User: How does this 74-residue minibinder sit on its target, a peptidase C51 domain-containing protein from Pseudomonadota?

Starting binder: NEELEMELMKEFAKELRKAVSPDFNEKDIEKFIEGFRERNKKRMESWSEEEKQLFKDMQTDAAINILEDFMESQ

Target: MRKILVAAAVLSAFVSSAAEARSHHRHRHYAHSGRPAAWCGWYMRTQVGSDPGPQYNLARSWARYGSNAGGPSIGTIVVWRHHVGKIVGQQNGQWIVQSGNDGHGVRARPRSLAGAIAFRNAYASF

Backbone model:
């Protein structure tokens, strides 16, 4: 119980705020890298056929990727505000989602799709 | 440079997982937050505002996922 409050306080210190300094500067070029998956958005960049770029390190950016799938199905990308993954199966009535930054790495496991903001088809099967 | 960002994200994730661990003393929370902010400022001090914001947003994604994993493991 107490640990939940501590975790929430720590998290609030890391949540980004739009009210910080607002100076705009030149865009920096982002290069594709082949490094192992560590974050859900970055992991998905490594899985789709053509890397859509570093802005897709953010989970929510995937809500604009590919085409609207209209709902969950095996092979589609499911997007939450802060997480992204690929639906790879169903087990016991639960969707199996493969994603990076799931625990300590990449995992495929049952996940509720509650709160999903988009379901996307990639441009090519993956 | 993206390699540096990802390495710094690994360090950030380690720090956060320590802060949610059973061994973390909640009396140290303000000190932990202050130390983190100082280290984070130093990590990004030479970056453009766009680079800083992207990194902070990635940290937010990671923090939420780590907290969710912690809550599920309770």
């Amino acid at each position: 119980m107490r640990k939940i409050l501590v975790a929430a306080a720590v998290l609030s210190a890391f949540v980004s705020s739009a009210a910080e300094a607002r100076s705009h500067h030149r865009h920096r070029h982002y290069a594709h890298s082949g490094r192992p998956a560590a974050w859900c958005g970055w992991y998905m960049r490594t899985q789709v056929g053509s890397d859509p770029g570093p802005q897709y390190n953010l989970a929510r950016s995937w809500a604009r990727y590919g085409s609207n799938a209209g709902g969950p199905s095996i092979g589609t990308i499911v997007v939450w505000r802060h997480h992204v993954g690929k639906i790879v199966g169903q087990q016991n009535g639960q969707w199996i989602v493969q994603s990076g930054n799931d625990g300590h790495g990449v995992r495929a496991r049952p996940r509720s799709l509650a709160g999903a903001i988009a379901f996307r088809n990639a441009y090519a099967s993956f | 440079n993206e390699e540096l960002e990802m390495e710094l994200m690994k360090e950030f994730a380690k720090e956060l997982r320590k802060a949610v661990s059973p061994d973390f003393n909640e009396k140290d929370i303000e000190k932990f937050i202050e130390g983190f902010r100082e280290r984070n400022k130093k990590r990004m001090e030479s970056w453009s505002e766009e680079e800083k914001q992207l990194f902070k947003d990635m940290q937010t994604d990671a923090a939420i996922n780590i907290l969710e994993d912690f809550m599920e493991s309770q």

Reply: The binder has three helices but no reliable placement on the target, so its contacts cannot be assigned. All structures and binding outcomes here are computed rather than measured. Each candidate alters the incumbent, the best binder so far, and is compared with it.

User: What is your best estimate: does Met58Glu, in helix 3, strengthen, weaken or preserve binding?

Reply: Weakens, by this estimate. Neither design has a dependable pose, so no contact explains the loss.

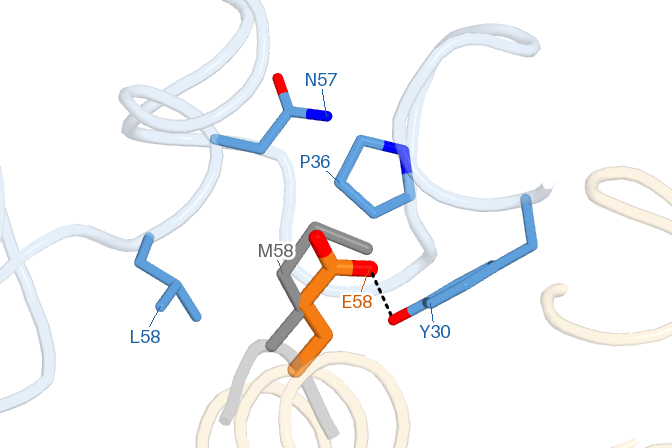
Met58Glu, with the old side chain gray, the new one orange, and target Tyr30, Pro36, Asn57 and Leu58 blue. Dashes in these pictures mark polar contacts in a single prediction; a bond that most other predictions lack is treated as absent in the text.

User: Should I prioritize Ile29Glu/Leu67Val, in helices 2 and 3?

Reply: No, predicted binding falls, and the placement stays uncertain. Charging one hydrophobic position and shrinking another might disturb the binder's own packing, but their effects cannot be separated.

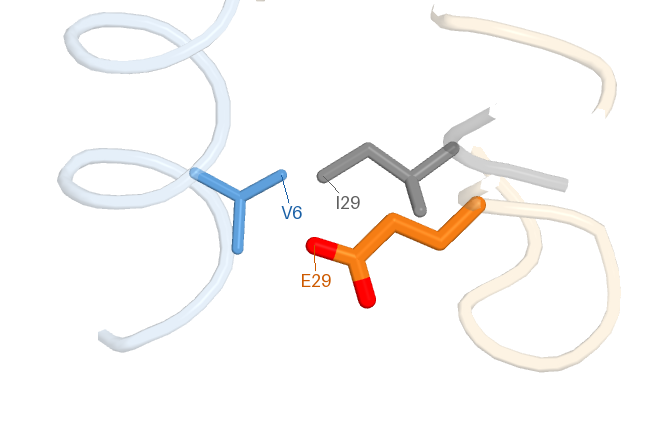
Ile29Glu with target Val6, the old binder overlaid on the new pose.

User: Does Lys56Leu, in helix 3, reduce the binder's hold?

Reply: Yes, the modelled hold is reduced. Trading a charge for a hydrophobic side chain brings no clear interface.

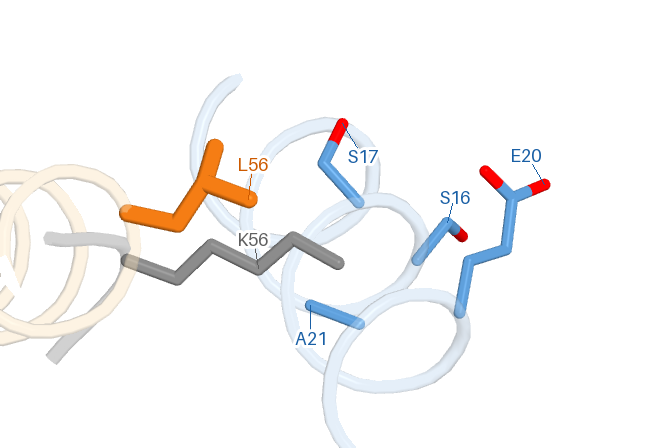
Lys56Leu with target Ser16, Ser17, Glu20 and Ala21.

User: Is binding better after Gln53Ala, also in helix 3, or not?

Reply: It is predicted to be worse. Alanine generally suits helices, but without a trustworthy pose the cause is unclear.

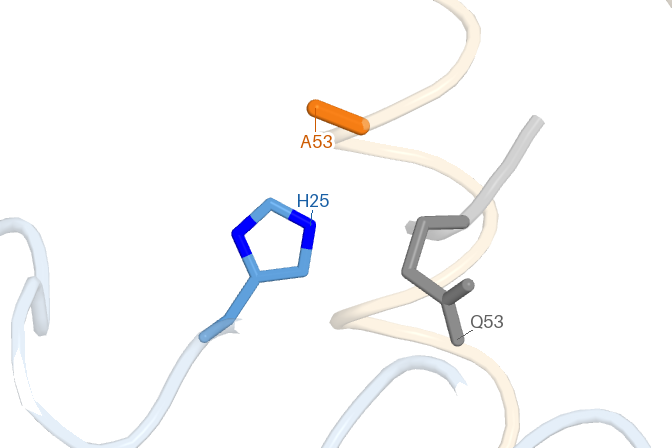
Gln53Ala with target His25, the old binder overlaid on the new pose.

User: True or false: Asn1Tyr, at the binder's N-terminus, would boost affinity.

Reply: False; computed affinity goes down. The new ring has no identifiable partner.

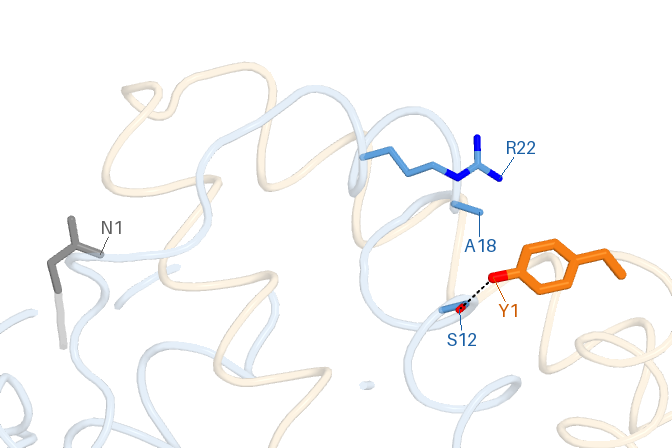
Asn1Tyr with target Ser12, Ala18 and Arg22, the old binder overlaid on the new pose.

User: Would you estimate that Ile29Met/Asp57Ile, in helices 2 and 3, strengthens, weakens or preserves binding?

Reply: Weakens, by this estimate. The pose remains unresolved, and neither change can be singled out. The starting design is still the incumbent.

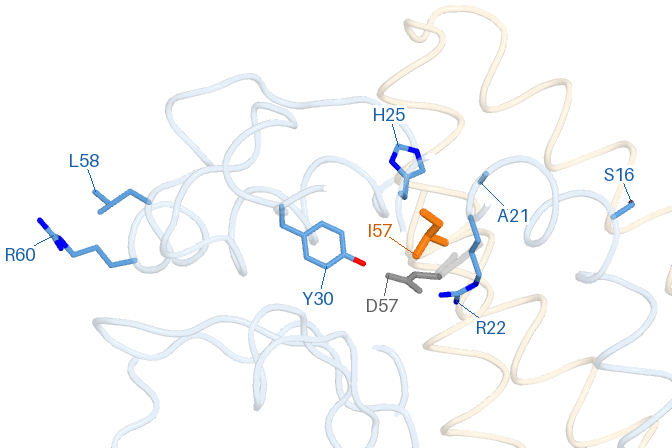
Asp57Ile with target residues including Arg22, His25, Leu58 and Arg60.

User: Does Lys10Glu, in helix 1, deserve priority?

Reply: Yes, predicted binding rises, and this becomes the incumbent. A credible pose appears, with Glu10 resting against target Trp39. Reversing the charge may suit this arginine-rich target, although Glu10 shows no salt bridge.

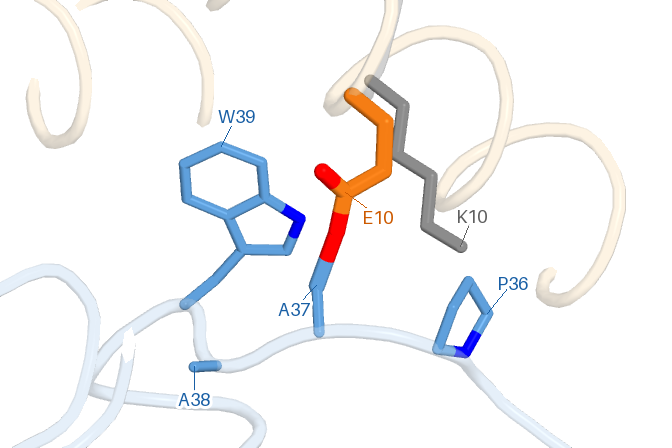
Lys10Glu with target Pro36, Ala37, Ala38 and Trp39.

User: Does Glu10Asp/Glu34Asp loosen the hold?

Reply: Glu10 lies against target Trp39, while Glu34, in helix 2, has no consistent partner. With both shortened, the predicted hold becomes much firmer, and both changes carry forward. Asp10 only grazes target Arg35 and Trp39, and Asp34 still lacks a partner. The binder shifts, and its Phe12, Leu16 and Phe24 lose their packing against target Phe14, Val10 and Val6, respectively. The gain may reflect that repositioning, but neither change can take sole credit.

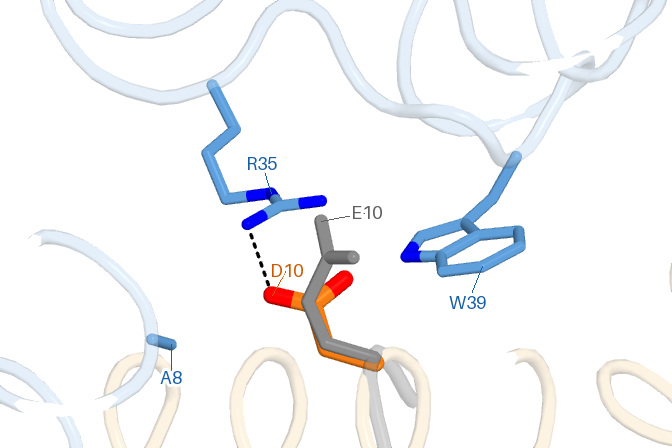
Glu10Asp with target Ala8, Arg35 and Trp39, the old binder overlaid on the new pose.

User: Is binding better after Met9Trp, or not?

Reply: Met9, in helix 1, leans on target Trp39. Predicted binding is far worse after the change. Trp9 meets the same residue, but the pose moves, bringing binder Asp69 against target Gly103. The bulky ring may fit only at the expense of the overall arrangement.

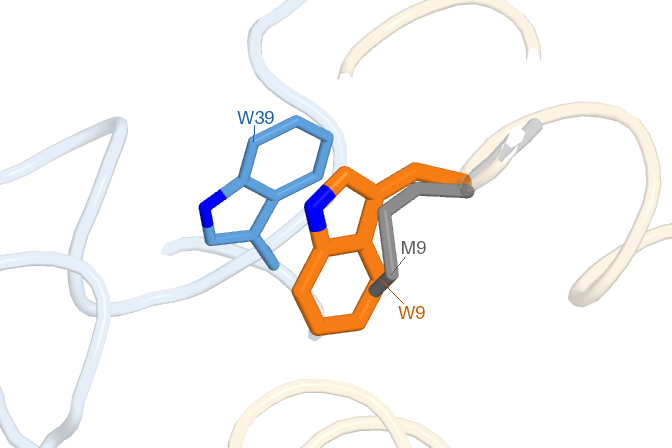
Met9Trp with target Trp39, the old binder overlaid on the new pose.

User: True or false: Met6Tyr would raise affinity.

Reply: Met6, in helix 1, nestles against target Arg35 and Trp42. False; expected affinity goes down. Tyr6 keeps both partners, so the contacts do not explain the drop. Flexible methionine may simply fit better than a rigid ring.

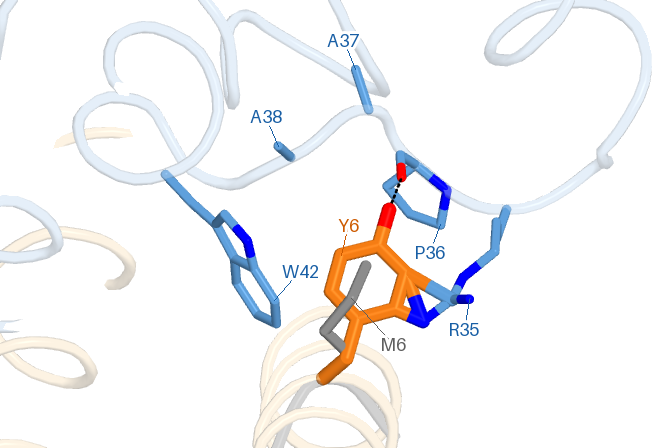
Met6Tyr with target Arg35, Pro36 and Trp42, the old binder overlaid on the new pose.

User: By your estimate, does Asn65His strengthen, weaken or preserve binding?

Reply: Asn65, in helix 3, hydrogen-bonds to the backbone of target His82, and both bonds to and lies against target His83. The change strengthens binding, by this estimate, and joins the incumbent. In a different pose, His65 keeps a hydrogen bond to target His83 and packs against target Cys40 and Asn101. Its ring probably adds packing surface while remaining polar enough for this site.

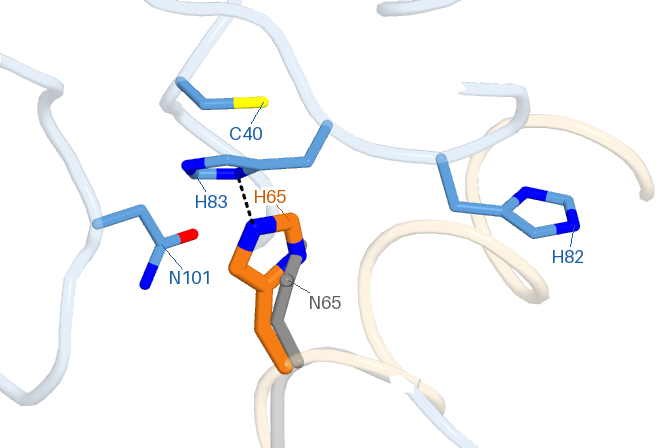
Asn65His with target Cys40, His82, His83 and Asn101, the old binder overlaid on the new pose.

User: Should I prioritize Leu54Ala when choosing binders to make?

Reply: Leu54, in helix 3, only brushes target Leu58. Deprioritize this one; predicted binding falls sharply. Ala54 skims target Leu58 and Arg60, and the pose shifts, with binder Glu2 meeting target Pro54. Leucine's bulk may support the binder's fold or orientation despite its light contact.

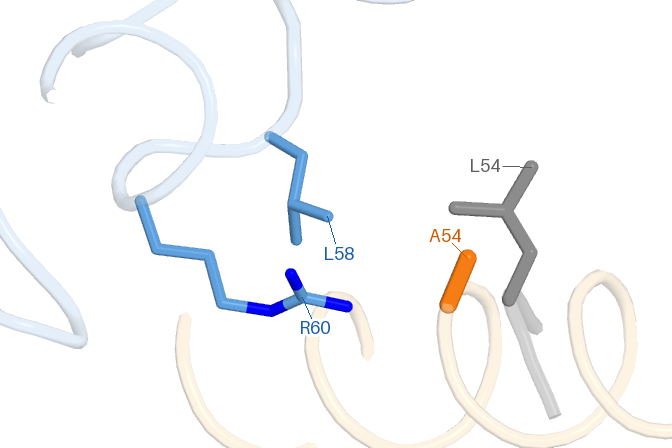
Leu54Ala with target Leu58 and Arg60.

User: Does Asp61Phe reduce how well the binder holds on?

Reply: Asp61, in helix 3, hydrogen-bonds to the backbone of target Ala59 and to target His82, which it also packs against. Yes, the modelled hold is greatly reduced, and no reliable pose remains. Phenylalanine's side chain cannot make those bonds and is probably too large for this polar spot.

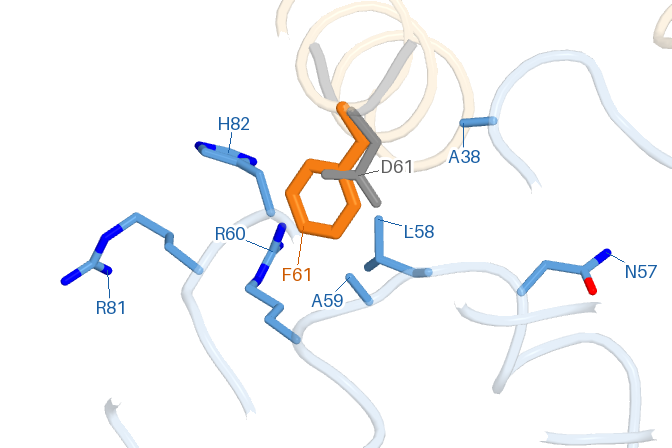
Asp61Phe overlaid on the earlier pose, with target residues including Ala59, Arg60 and His82.

User: Is binding better with Leu67Asp, or not?

Reply: Leu67, in helix 3, makes glancing contact with target Val6. Computed binding is much worse with aspartate, which finds no lasting partner as the pose shifts. The binder may need leucine here for its own helical packing, consistent with the earlier paired loss involving valine.

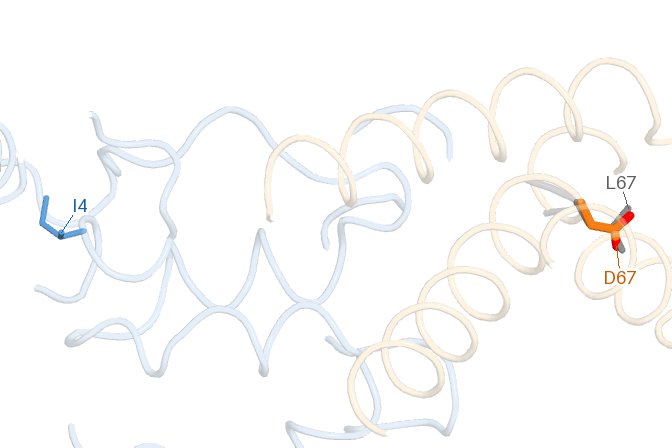
Leu67Asp with target Ile4.

User: True or false: Glu68Pro would boost affinity.

Reply: Glu68, in helix 3, has no persistent target contact. False; predicted affinity drops steeply, and the placement becomes uncertain. Proline lacks the backbone hydrogen a helix needs, so it may distort the main binding helix.

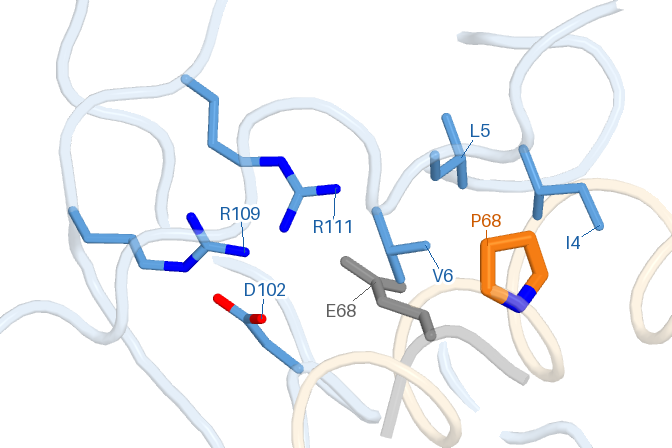
Glu68Pro overlaid on the earlier pose, with target residues including Val6, Asp102, Arg109 and Arg111.

User: What is your estimate for Asp69Ser/Glu72Trp: stronger, weaker or preserved binding?

Reply: Near the end of helix 3, Asp69 grazes target Gly103 and His104, while Glu72 forms a salt bridge with target Arg107 close to the like-charged target Asp102. Much weaker, by this estimate, with no dependable pose. Losing the salt bridge could contribute, but this candidate does not isolate it.

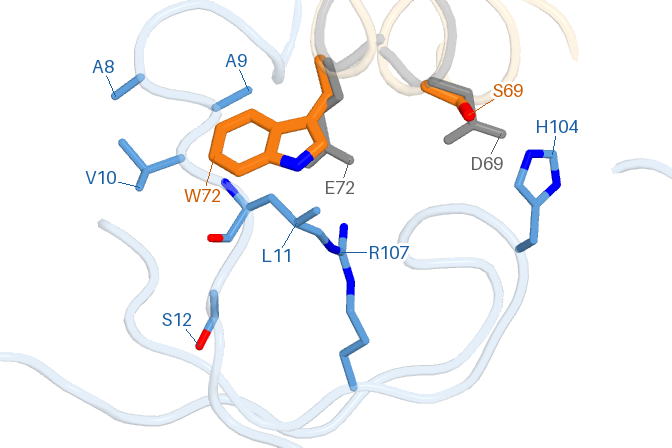
Asp69Ser/Glu72Trp overlaid on the earlier pose, with target residues including His104 and Arg107.

User: Should I prioritize Glu68Arg, replacing that glutamate with no regular target partner?

Reply: No, predicted binding falls a long way, and the pose is unresolved. Arginine suits helices, so helix breaking cannot explain both losses at this position. Both changes remove a negative charge, which may matter against this basic target.

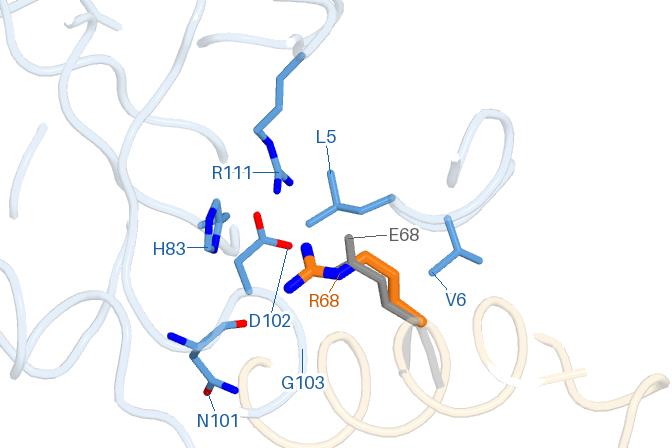
Glu68Arg overlaid on the earlier pose, with target residues including His83, Asp102 and Arg111.

User: Does Asp69Tyr, where aspartate grazes target Gly103 and His104, reduce the hold?

Reply: Yes, the predicted hold is greatly reduced. Tyr69 packs against both and hydrogen-bonds to target His104. As the pose shifts, binder Glu2 gains a salt bridge with target Arg45, and binder Leu54 settles against target Gln55 and Leu58. However, binder Met6 leaves target Pro36, His65 loses its hydrogen bond to target His83, and Glu72 loses its bridge to target Arg107. The lost interactions seem to matter more than those gained.

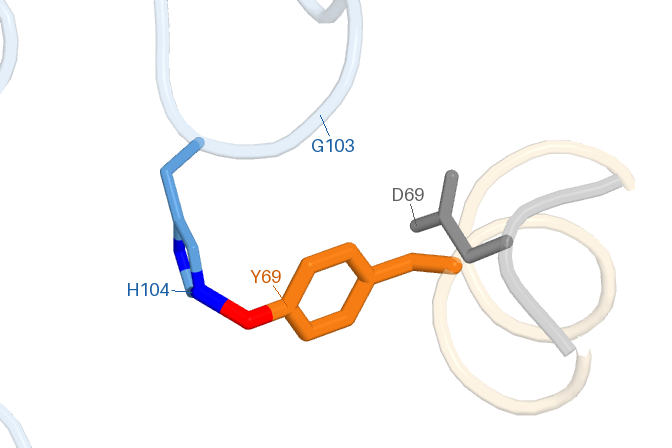
Asp69Tyr with target Gly103 and His104.

User: Which design comes out best, and what does this target want from a binder?

Reply: The best is Lys10Asp/Glu34Asp/Asn65His, predicted to bind far better than the start, with a confidently modelled interface.

Its sequence: NEELEMELMDEFAKELRKAVSPDFNEKDIEKFIDGFRERNKKRMESWSEEEKQLFKDMQTDAAIHILEDFMESQ

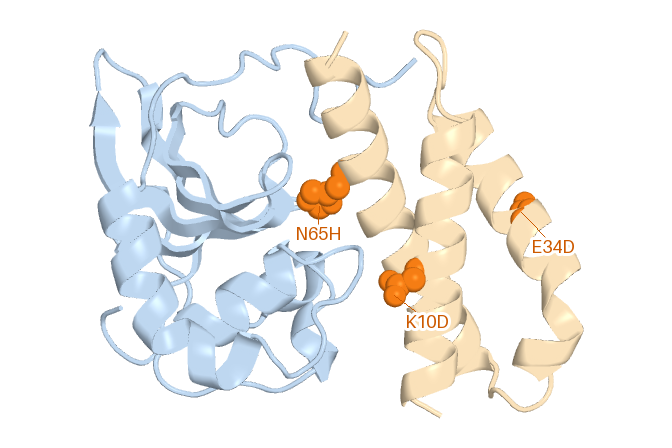
The final complex, target pale blue and binder pale orange, with side chains that differ from the start as orange spheres.

The predictions favor an interface carried by helix 3, with polar anchors. These are a small acid at 61, bonding to target Ala59 and His82, and a histidine at 65, bonding to target His83 while packing against target Cys40 and Asn101. Acids flank them, with binder Asp57 pairing with target Arg60 and binder Glu72 with target Arg107.

Uncharged side chains supply the surrounding packing: binder Met58 against target Asn57 and Leu58, Ala62 against target Ala38, and Thr60 and Ile64 against target His82. From helix 1, Met6 covers target Gly34 and Pro36.

Elsewhere on the binder, the predictions favor aspartates at 10 and 34, taken together, and keeping Leu54, Leu67, Glu68 and Asp69 despite their scant target contact. They disfavor the aromatic replacements at 6, 9, 61 and 69, proline or arginine at 68, and new contacts that come at the cost of the existing anchors.